# Editing a minibinder against a short-chain dehydrogenase/oxidoreductase

Target, a Lactobacillaceae short-chain dehydrogenase/oxidoreductase: MKNIVITGGTSGVGLAIARDLAASGHRLIIVGRNLVRGESVANTLGNNTDFVAGDLTTDEGRRKVVNFIKKSMPMIDVLFLSAGIYPKSSTENIQANLTSHYYLTKSLEDRLAGGRILIVTGSPTAIQCLPINSGQQTVLQRSAWILTHKTLLMTYLSHQLHSKRISVNSFFPGDVNSRLMPYTMGLSNQKVPVGKILALSPSFDGVTGRFFDENGQEILLNQSKYNYNQAQINLSKYFQ

Starting minibinder: SNPGLRNDMAVLHYKLEQGIKAVENYGLIDVGKRVAAEVEAFLEDYDNADLSDDPDLDTYNEGAEVLKEVLQELKDAAGL

Modelled complex:
Amino acid sequence: MKNIVITGGTSGVGLAIARDLAASGHRLIIVGRNLVRGESVANTLGNNTDFVAGDLTTDEGRRKVVNFIKKSMPMIDVLFLSAGIYPKSSTENIQANLTSHYYLTKSLEDRLAGGRILIVTGSPTAIQCLPINSGQQTVLQRSAWILTHKTLLMTYLSHQLHSKRISVNSFFPGDVNSRLMPYTMGLSNQKVPVGKILALSPSFDGVTGRFFDENGQEILLNQSKYNYNQAQINLSKYFQ
Amino acid sequence: SNPGLRNDMAVLHYKLEQGIKAVENYGLIDVGKRVAAEVEAFLEDYDNADLSDDPDLDTYNEGAEVLKEVLQELKDAAGL
């Protein structure tokens, strides 16, 4: 039985992962903003799943979530950073989709020794071809921006936390919505099986700084684009 | 939600921006035509898709409108 924290665990990718892990009998804390939905989801997932409500974009919301987690879990085996929103502005994008992950990780790192951090990013094509500096004027530019910056965040944290024996990897959760487009025919499911694989398989012991597709296969990152120096250059201005 | 759909739209948007630059800076009209055709094919598939039950439909529609706007900019630059 593993101690697992899932941000964004009440909907979408995070919920699909939470279902798989709860079905395997693991201890879960799911994090979300909506108390009624979150408690309903936790009840559905079973007695080993608890919910905590908190706005991870604020110091107060993070403090509440961190205090709840630390009271319940002396050690965290896996932290899923699956929370995110479709942002209406660059400020909202940075706060909800980037810095909230960083600050939550920093607040929990003393409980993550020997553990795994798993960051939801994007498709191999998107990660390979999108530029770091996409701009943030449109919803599509903000989507591109966060995909590259979450990959930089993974790179940054992997380096920063290596001495604490905390692994940090990112992954594409796959298409969860099917044959609606010709290019997704034959892929129609509401499951994210890669989450459980990356969380639990011993083959990922000591593996850090890597990116995986929806099947758990490593996709090699462009090292000139995604390295610690580039992560420092592009991310440090957002952190205190 | 469909993470792949959102990612694909972001990639197409980037391709449109690169296509506009190729046409405007280097006169590469054939590159512009190929990018326009790729995005038009995607938008046709998108317009025919049944996403009515997807909770992210409004966001996908906003993304599709952005693609349509930038596609028109490319077509104007390329004389299409």
């Amino acid at each position: 039985m593993k101690n697992i924290v899932i941000t964004g665990g009440t909907s979408g990718v995070g919920l699909a992962i939470a279902r798989d892990l709860a079905a395997s009998g693991h201890r879960l804390i799911i994090v979300g903003r909506n108390l009624v939905r979150g408690e309903s989801v936790a009840n559905t997932l079973g007695n080993n799943t608890d919910f905590v409500a908190g706005d991870l974009t604020t110091d107060e919301g993070r403090r509440k979530v961190v205090n709840f987690i630390k009271k319940s879990m002396p050690m965290i085996d896996v932290l899923f950073l699956s929370a995110g929103i479709y942002p209406k502005s660059s400020t909202e994008n940075i706060q909800a989709n980037l810095t909230s992950h960083y600050y939550l990780t920093k607040s929990l790192e003393d409980r993550l020794a020997g553990g795994r951090i798993l960051i939801v990013t994007g498709s191999p094509t998107a990660i390979q071809c999108l530029p770091i500096n996409s701009g943030q004027q449109t919803v599509l530019q903000r989507s591109a921006w966060i995909l590259t910056h979450k990959t930089l965040l993974m790179t940054y944290l992997s380096h920063q936390l290596h001495s604490k024996r905390i692994s940090v990897n990112s992954f594409f959760p796959g298409d969860v919505n099917s044959r609606l487009m010709p290019y997704t025919m034959g892929l129609s499911n509401q499951k994210v099986p890669v989450g459980k694989i990356l969380a639990l398989s011993p083959s990922f012991d000591g593996v850090t700084g890597r990116f995986f597709d929806e099947n758990g296969q490593e996709i090699l990152l462009n090292q000139s684009k995604y390295n610690y120096n580039q992560a420092q250059i592009n991310l440090s201005k957002y952190f205190q | 939600s469909n993470p792949g759909l959102r990612n694909d739209m972001a990639v197409l948007h980037y391709k449109l921006e690169q296509g506009i630059k190729a046409v405007e800076n280097y006169g590469l009209i054939d590159v512009g035509k190929r990018v326009a055709a790729e995005v038009e094919a995607f938008l046709e598939d998108y317009d025919n898709a049944d996403l009515s039950d997807d909770p992210d439909l409004d966001t996908y529609n906003e993304g599709a409108e952005v693609l349509k706007e930038v596609l028109q900019e490319l077509k104007d630059a390329a004389g299409l």

All structures and outcomes here were computed, and none was confirmed by experiment.

## Threonine in place of His13, valine in place of Glu17

Given these edits, the binder was predicted to bind far worse than the starting baseline. In its first helix, His13 had packed against the target's Leu140 and Gln141, and Glu17 had hydrogen-bonded to Gln141. No reliable pose emerged, and neither edit could be blamed individually.

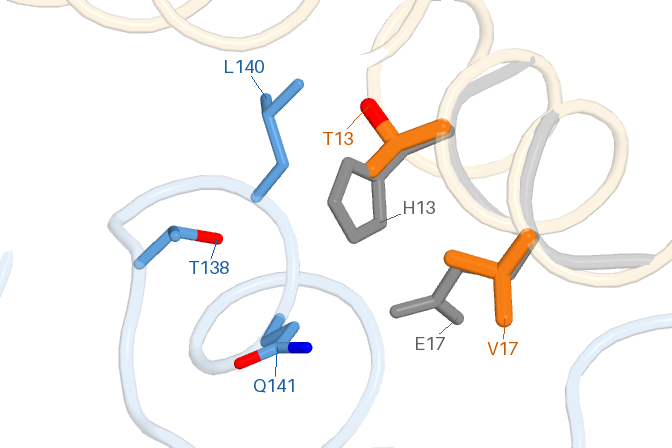
Threonine 13 and valine 17 (orange) overlaid on the earlier pose, with old side chains gray and target Thr138, Leu140 and Gln141 blue. These views use one predicted model apiece and draw its polar contacts as dashes; a bond that most other predictions lack is treated as absent in the text.

## Aspartate in place of Asn2

The computed outcome was a greatly destabilized complex. Asn2, in the binder's opening loop, had grazed the target's Asp175, Val176 and Asn177. The variant had no dependable placement, possibly because its new negative charge repelled Asp175.

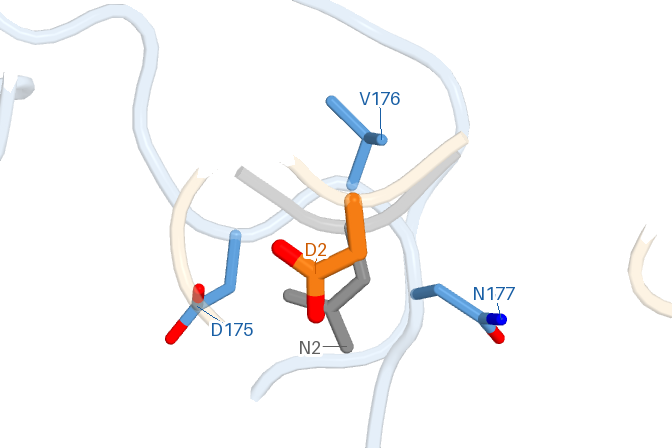
Aspartate 2 overlaid on the earlier pose, near target Asp175, Val176 and Asn177.

## Tyrosine in place of Ala10, glutamate in place of Ala49

For this design, expected binding was far weaker than the baseline's. Ala10, in the first helix, had rested against the target's Ala144, while loop residue Ala49 had brushed its Leu180 and Met181. No convincing complex was modelled. Tyrosine may have been too bulky, though glutamate could also have contributed.

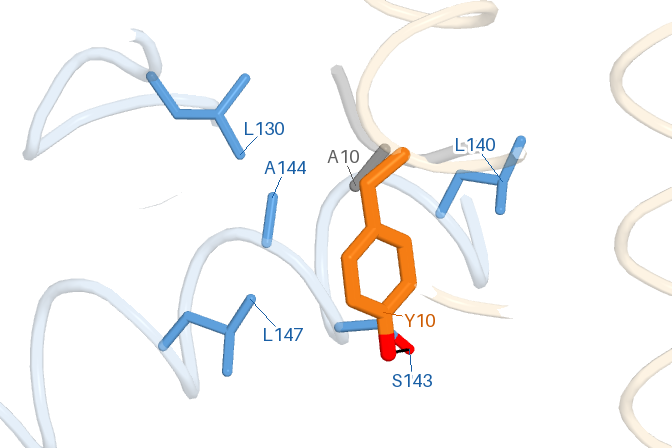
Tyrosine 10 with target Leu130, Ser143, Ala144 and Leu147.

## Glutamine in place of Arg6

Here predicted binding improved, and the design became the baseline. Like arginine, glutamine lay against the target's Tyr86, and its contact with Ser143 became a hydrogen bond. A shorter, uncharged side chain may have suited this first-helix site better.

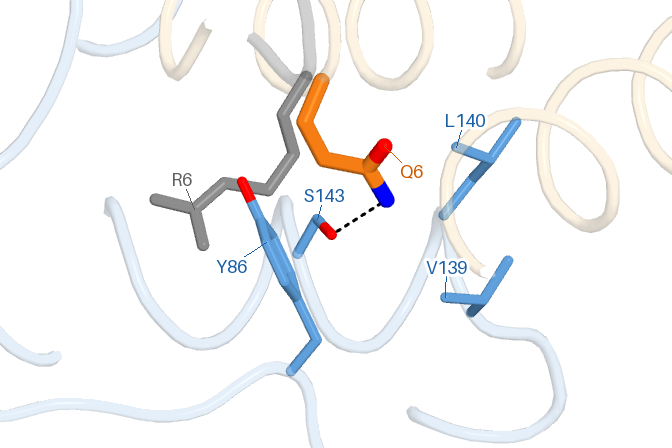
Glutamine 6 with target Tyr86, Leu140 and Ser143.

## Isoleucine in place of Leu5

This edit left the modelled interaction essentially undisturbed and was not kept. Both hydrophobic isomers packed from the first helix against the target's Leu180, suggesting that their branching mattered little.

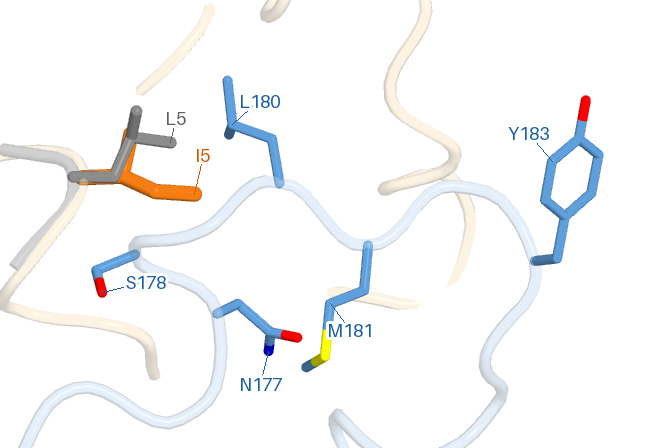
Isoleucine 5 with target Leu180, Met181 and Tyr183.

## Arginine in place of Asn2, aspartate in place of Asn7

Introduced together, these edits improved predicted binding and were carried forward. Where Asn2 had only skimmed the target, arginine reached Leu187 and hydrogen-bonded to the Met185 backbone. Aspartate kept Asn7's backbone hydrogen bond to the target's Ser123 and its contact with Leu147, while packing against Ser123 instead of Ala126. The binder's Tyr60 also gained a hydrogen bond to the target's Tyr86. The credit could not be divided between the edits.

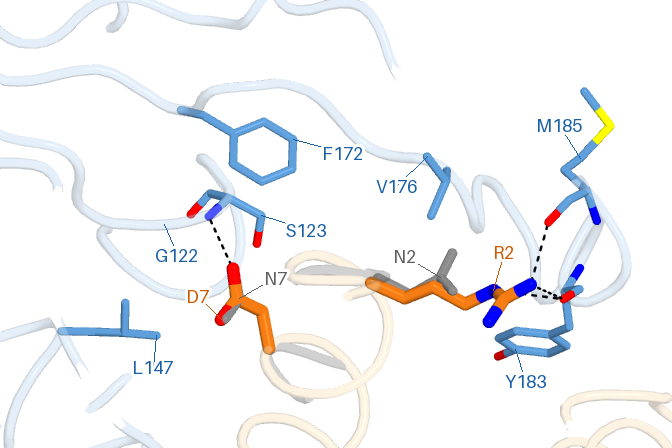
Arginine 2 and aspartate 7 with target Ser123, Leu147, Val176 and Met185.

## Isoleucine in place of Phe42, isoleucine in place of Ala49

With this pair, the binder was likely to bind far worse. Phe42, in the second helix, had lightly touched the target's Leu180 and Tyr183; its replacement packed against Leu180. Position 49 moved from the target's Tyr183 to Arg179. The pose shifted, parting the binder's Val11 from Thr125 and its Tyr60 from Tyr86, so local packing may have come at the wider fit's expense.

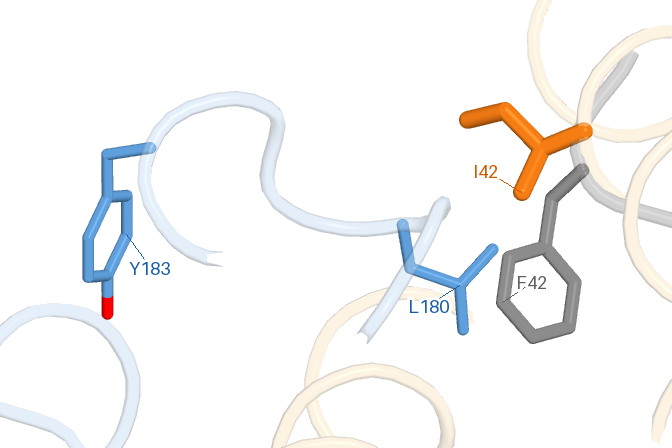
Isoleucine 42 with target Leu180 and Tyr183.

## Arginine in place of Val11

The predicted result was a severely destabilized complex, with no trustworthy pose. Val11 had nestled among the target's Thr125, Ala126, Cys129 and Leu130. This largely nonpolar patch probably could not accommodate a long, charged side chain.

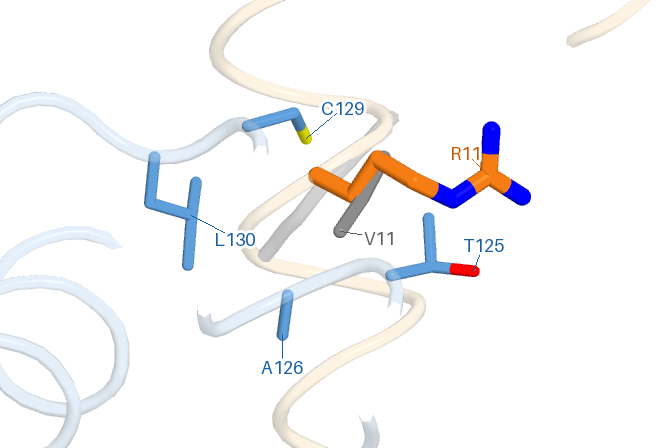
Arginine 11 overlaid on the earlier pose, beside target Thr125, Ala126, Cys129 and Leu130.

## Leucine in place of Gln6

Expected binding was on par with the baseline's, so glutamine stayed. Leucine gave up the hydrogen bond to the target's Ser143 but packed against Tyr86, Leu140 and Ser143, perhaps in compensation. The binder's Glu17 also lost its hydrogen bond to Gln141, which evidently was not essential.

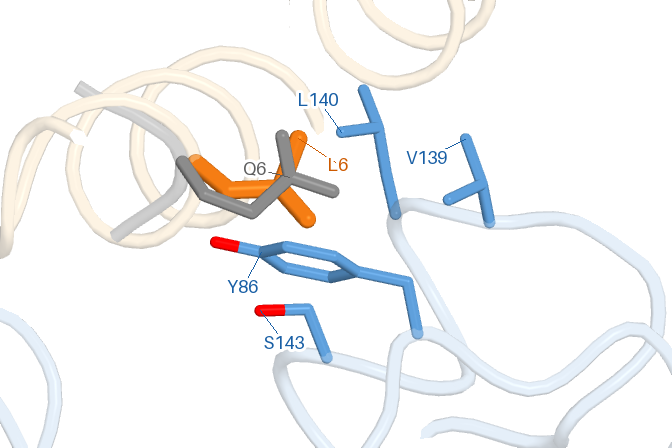
Leucine 6 with target Tyr86, Leu140 and Ser143.

## Isoleucine in place of Ala10, alanine in place of Val66

Predicted binding deteriorated with this pair. Isoleucine reached beyond the target's Ala144 to Leu130 and Ser143, while the binder's Gln6 lost its hold on Tyr86 and Ser143. In the third helix, alanine kept Val66's contact with the target's Leu140 but not Thr138. Crowding at one site or thinner packing at the other could have been responsible.

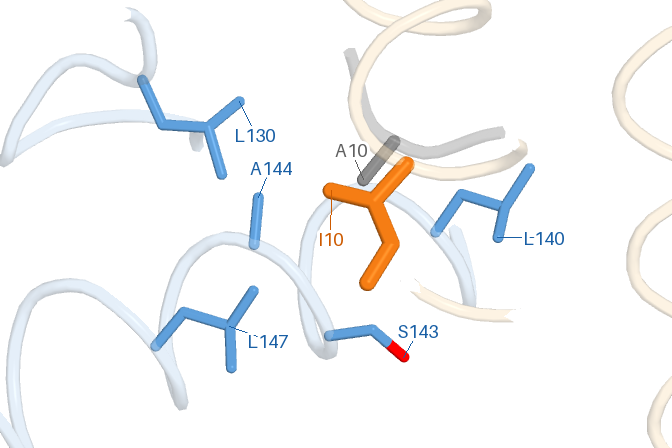
Isoleucine 10 with target Leu130, Ser143 and Ala144.

## Arginine in place of Leu67

This edit badly undermined the modelled interaction, leaving no credible pose. Leu67, in the third helix, had packed against the target's Leu140, and a charged group was probably a poor partner for that hydrocarbon side chain.

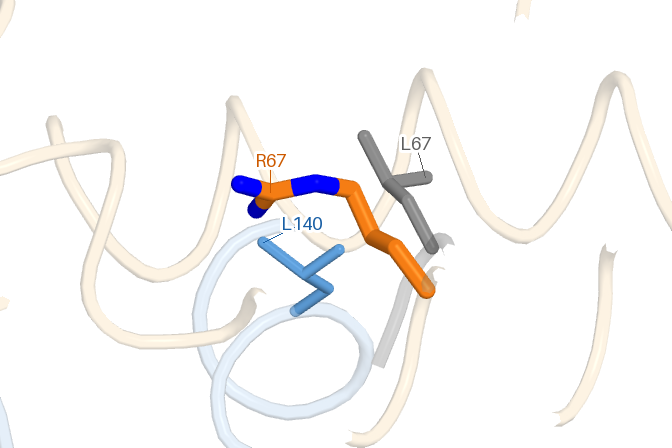
Arginine 67 overlaid on the earlier pose, beside target Leu140.

## Glutamine in place of Asp53

Introduced into a binder loop, glutamine was neutral for predicted binding and was not retained. Asp53 had only grazed the target's Gly186 and Leu187, and glutamine made no lasting contact, consistent with a peripheral position.

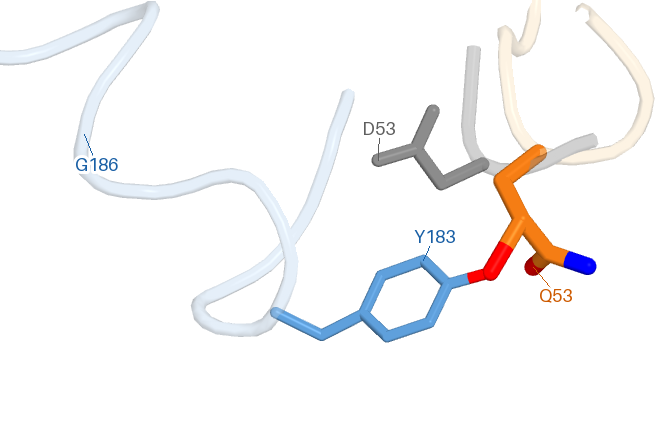
Glutamine 53 with target Tyr183 and Gly186.

## Arginine in place of Thr59

Given arginine here, the binder was expected to bind about as before, and the baseline stood. Both side chains packed from the third helix against the target's Tyr86. Unlike positions 11 and 67, this site apparently had room for a long, charged residue.

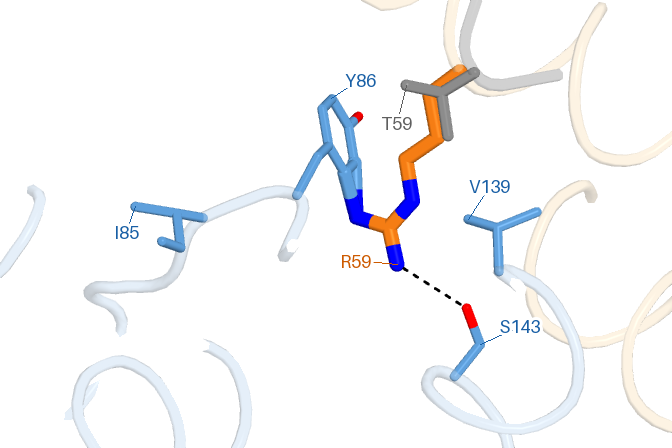
Arginine 59 with target Ile85, Tyr86 and Val139.

## Glutamate in place of Asp7, serine in place of Val66

The computed outcome was a much less stable complex. Glutamate preserved the hydrogen bond to the target's Ser123 backbone and the Leu147 contact, but packed against Gly122 instead of Ser123. Serine barely reached the target's Thr138 and Leu140, which valine had covered. Lost hydrophobic packing was a plausible cause, although the longer acid may also have fitted poorly.

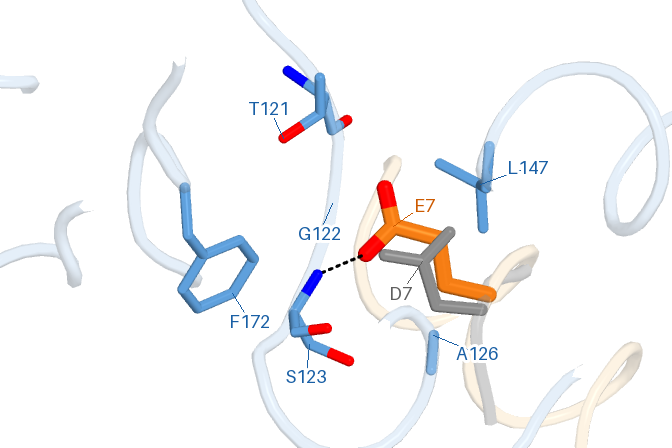
Glutamate 7 with target Gly122, Ser123 and Leu147.

## Aspartate in place of His13

For this design, expected binding was stronger, and it became the baseline. Aspartate kept histidine's contact with the target's Leu140 but lost Gln141. Elsewhere, the binder's Gly4 regained a backbone hydrogen bond to Asp175, its Asp7 met Ala126 and its Tyr14 met Cys129, while its Val11 left Cys129 and its Tyr60 left Tyr86. The first helix may have settled more favorably, but the local contacts did not explain the gain.

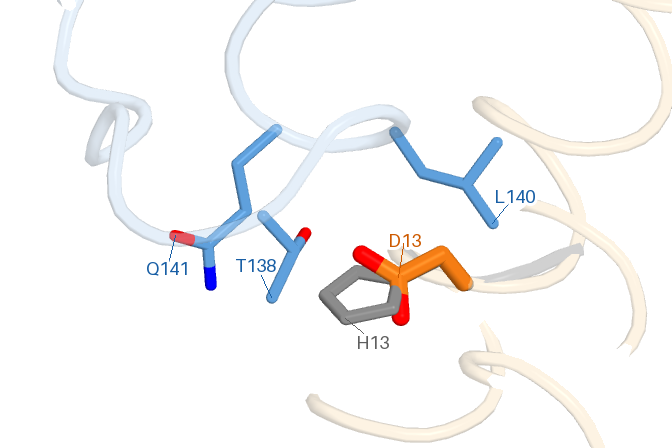
Aspartate 13 with target Thr138, Leu140 and Gln141.

## Methionine in place of Ala10

With this edit, predicted binding declined. Methionine added the target's Leu130, Ser143 and Leu147 to alanine's contact with Ala144. However, the binder's Asp7 lost Leu147, its Val11 lost Leu130 and its Tyr14 lost Cys129. The larger side chain seemed to displace its neighbors, and this time no second edit confused the comparison.

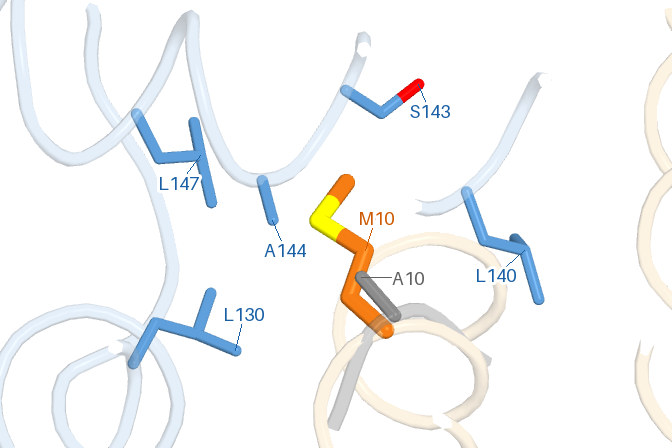
Methionine 10 with target Leu130, Ser143, Ala144 and Leu147.

## Threonine in place of Leu5, valine in place of Ala10

These edits sharply undermined the predicted interaction and shifted the pose. Leu5, which now packed against the target's Tyr183, gave way to a threonine that merely brushed Asn177. Valine added the target's Leu130, Leu140 and Ser143 to the Ala144 contact, while the binder's Gly4 lost its hydrogen bond to Asp175. Crowding and lost hydrophobic contact may both have contributed.

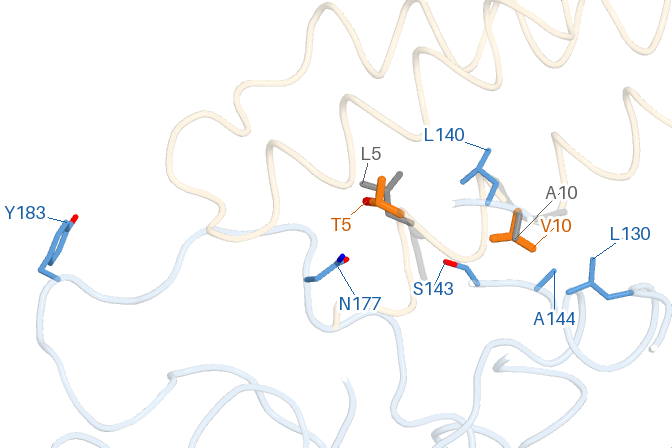
Threonine 5 and valine 10 with target Leu130, Ala144, Asn177 and Tyr183.

## What the predictions favored

The best design carried arginine in place of Asn2, glutamine in place of Arg6, aspartate in place of Asn7 and aspartate in place of His13. It was predicted to bind far better than the start, through a confidently modelled interface.

Its sequence: SRPGLQDDMAVLDYKLEQGIKAVENYGLIDVGKRVAAEVEAFLEDYDNADLSDDPDLDTYNEGAEVLKEVLQELKDAAGL

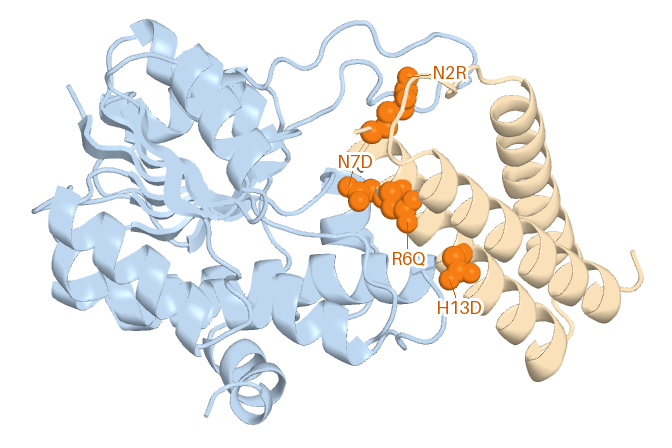
The final complex, with the target pale blue, the binder pale orange and side chains differing from the start as orange spheres.

The binder's first helix carried most of the interface. The predictions favored a small residue at position 10, facing the target's Ala144: every larger replacement, alone or paired, fared worse despite often touching more of the target. They also favored nonpolar Val11 against the target's Thr125, Ala126 and Leu130, and Val66 and Leu67 against its Leu140. Arginine at position 11 or 67 was strongly disfavored, and designs with a smaller residue at 66 lost ground, though always alongside another edit.

At the binder's position 6, beside the target's Tyr86 and Ser143, the predictions preferred a medium-sized, uncharged residue, either glutamine or leucine. Position 5 accepted leucine or isoleucine, and aspartate surpassed histidine at 13. Arginine at 2 and aspartate at 7, the latter hydrogen-bonded to the target's Ser123 backbone, were favored as a pair, whereas aspartate at 2, near the target's Asp175, was best avoided. Positions 53 and 59 tolerated the edits tried, but the central contacts favored a close fit over added bulk.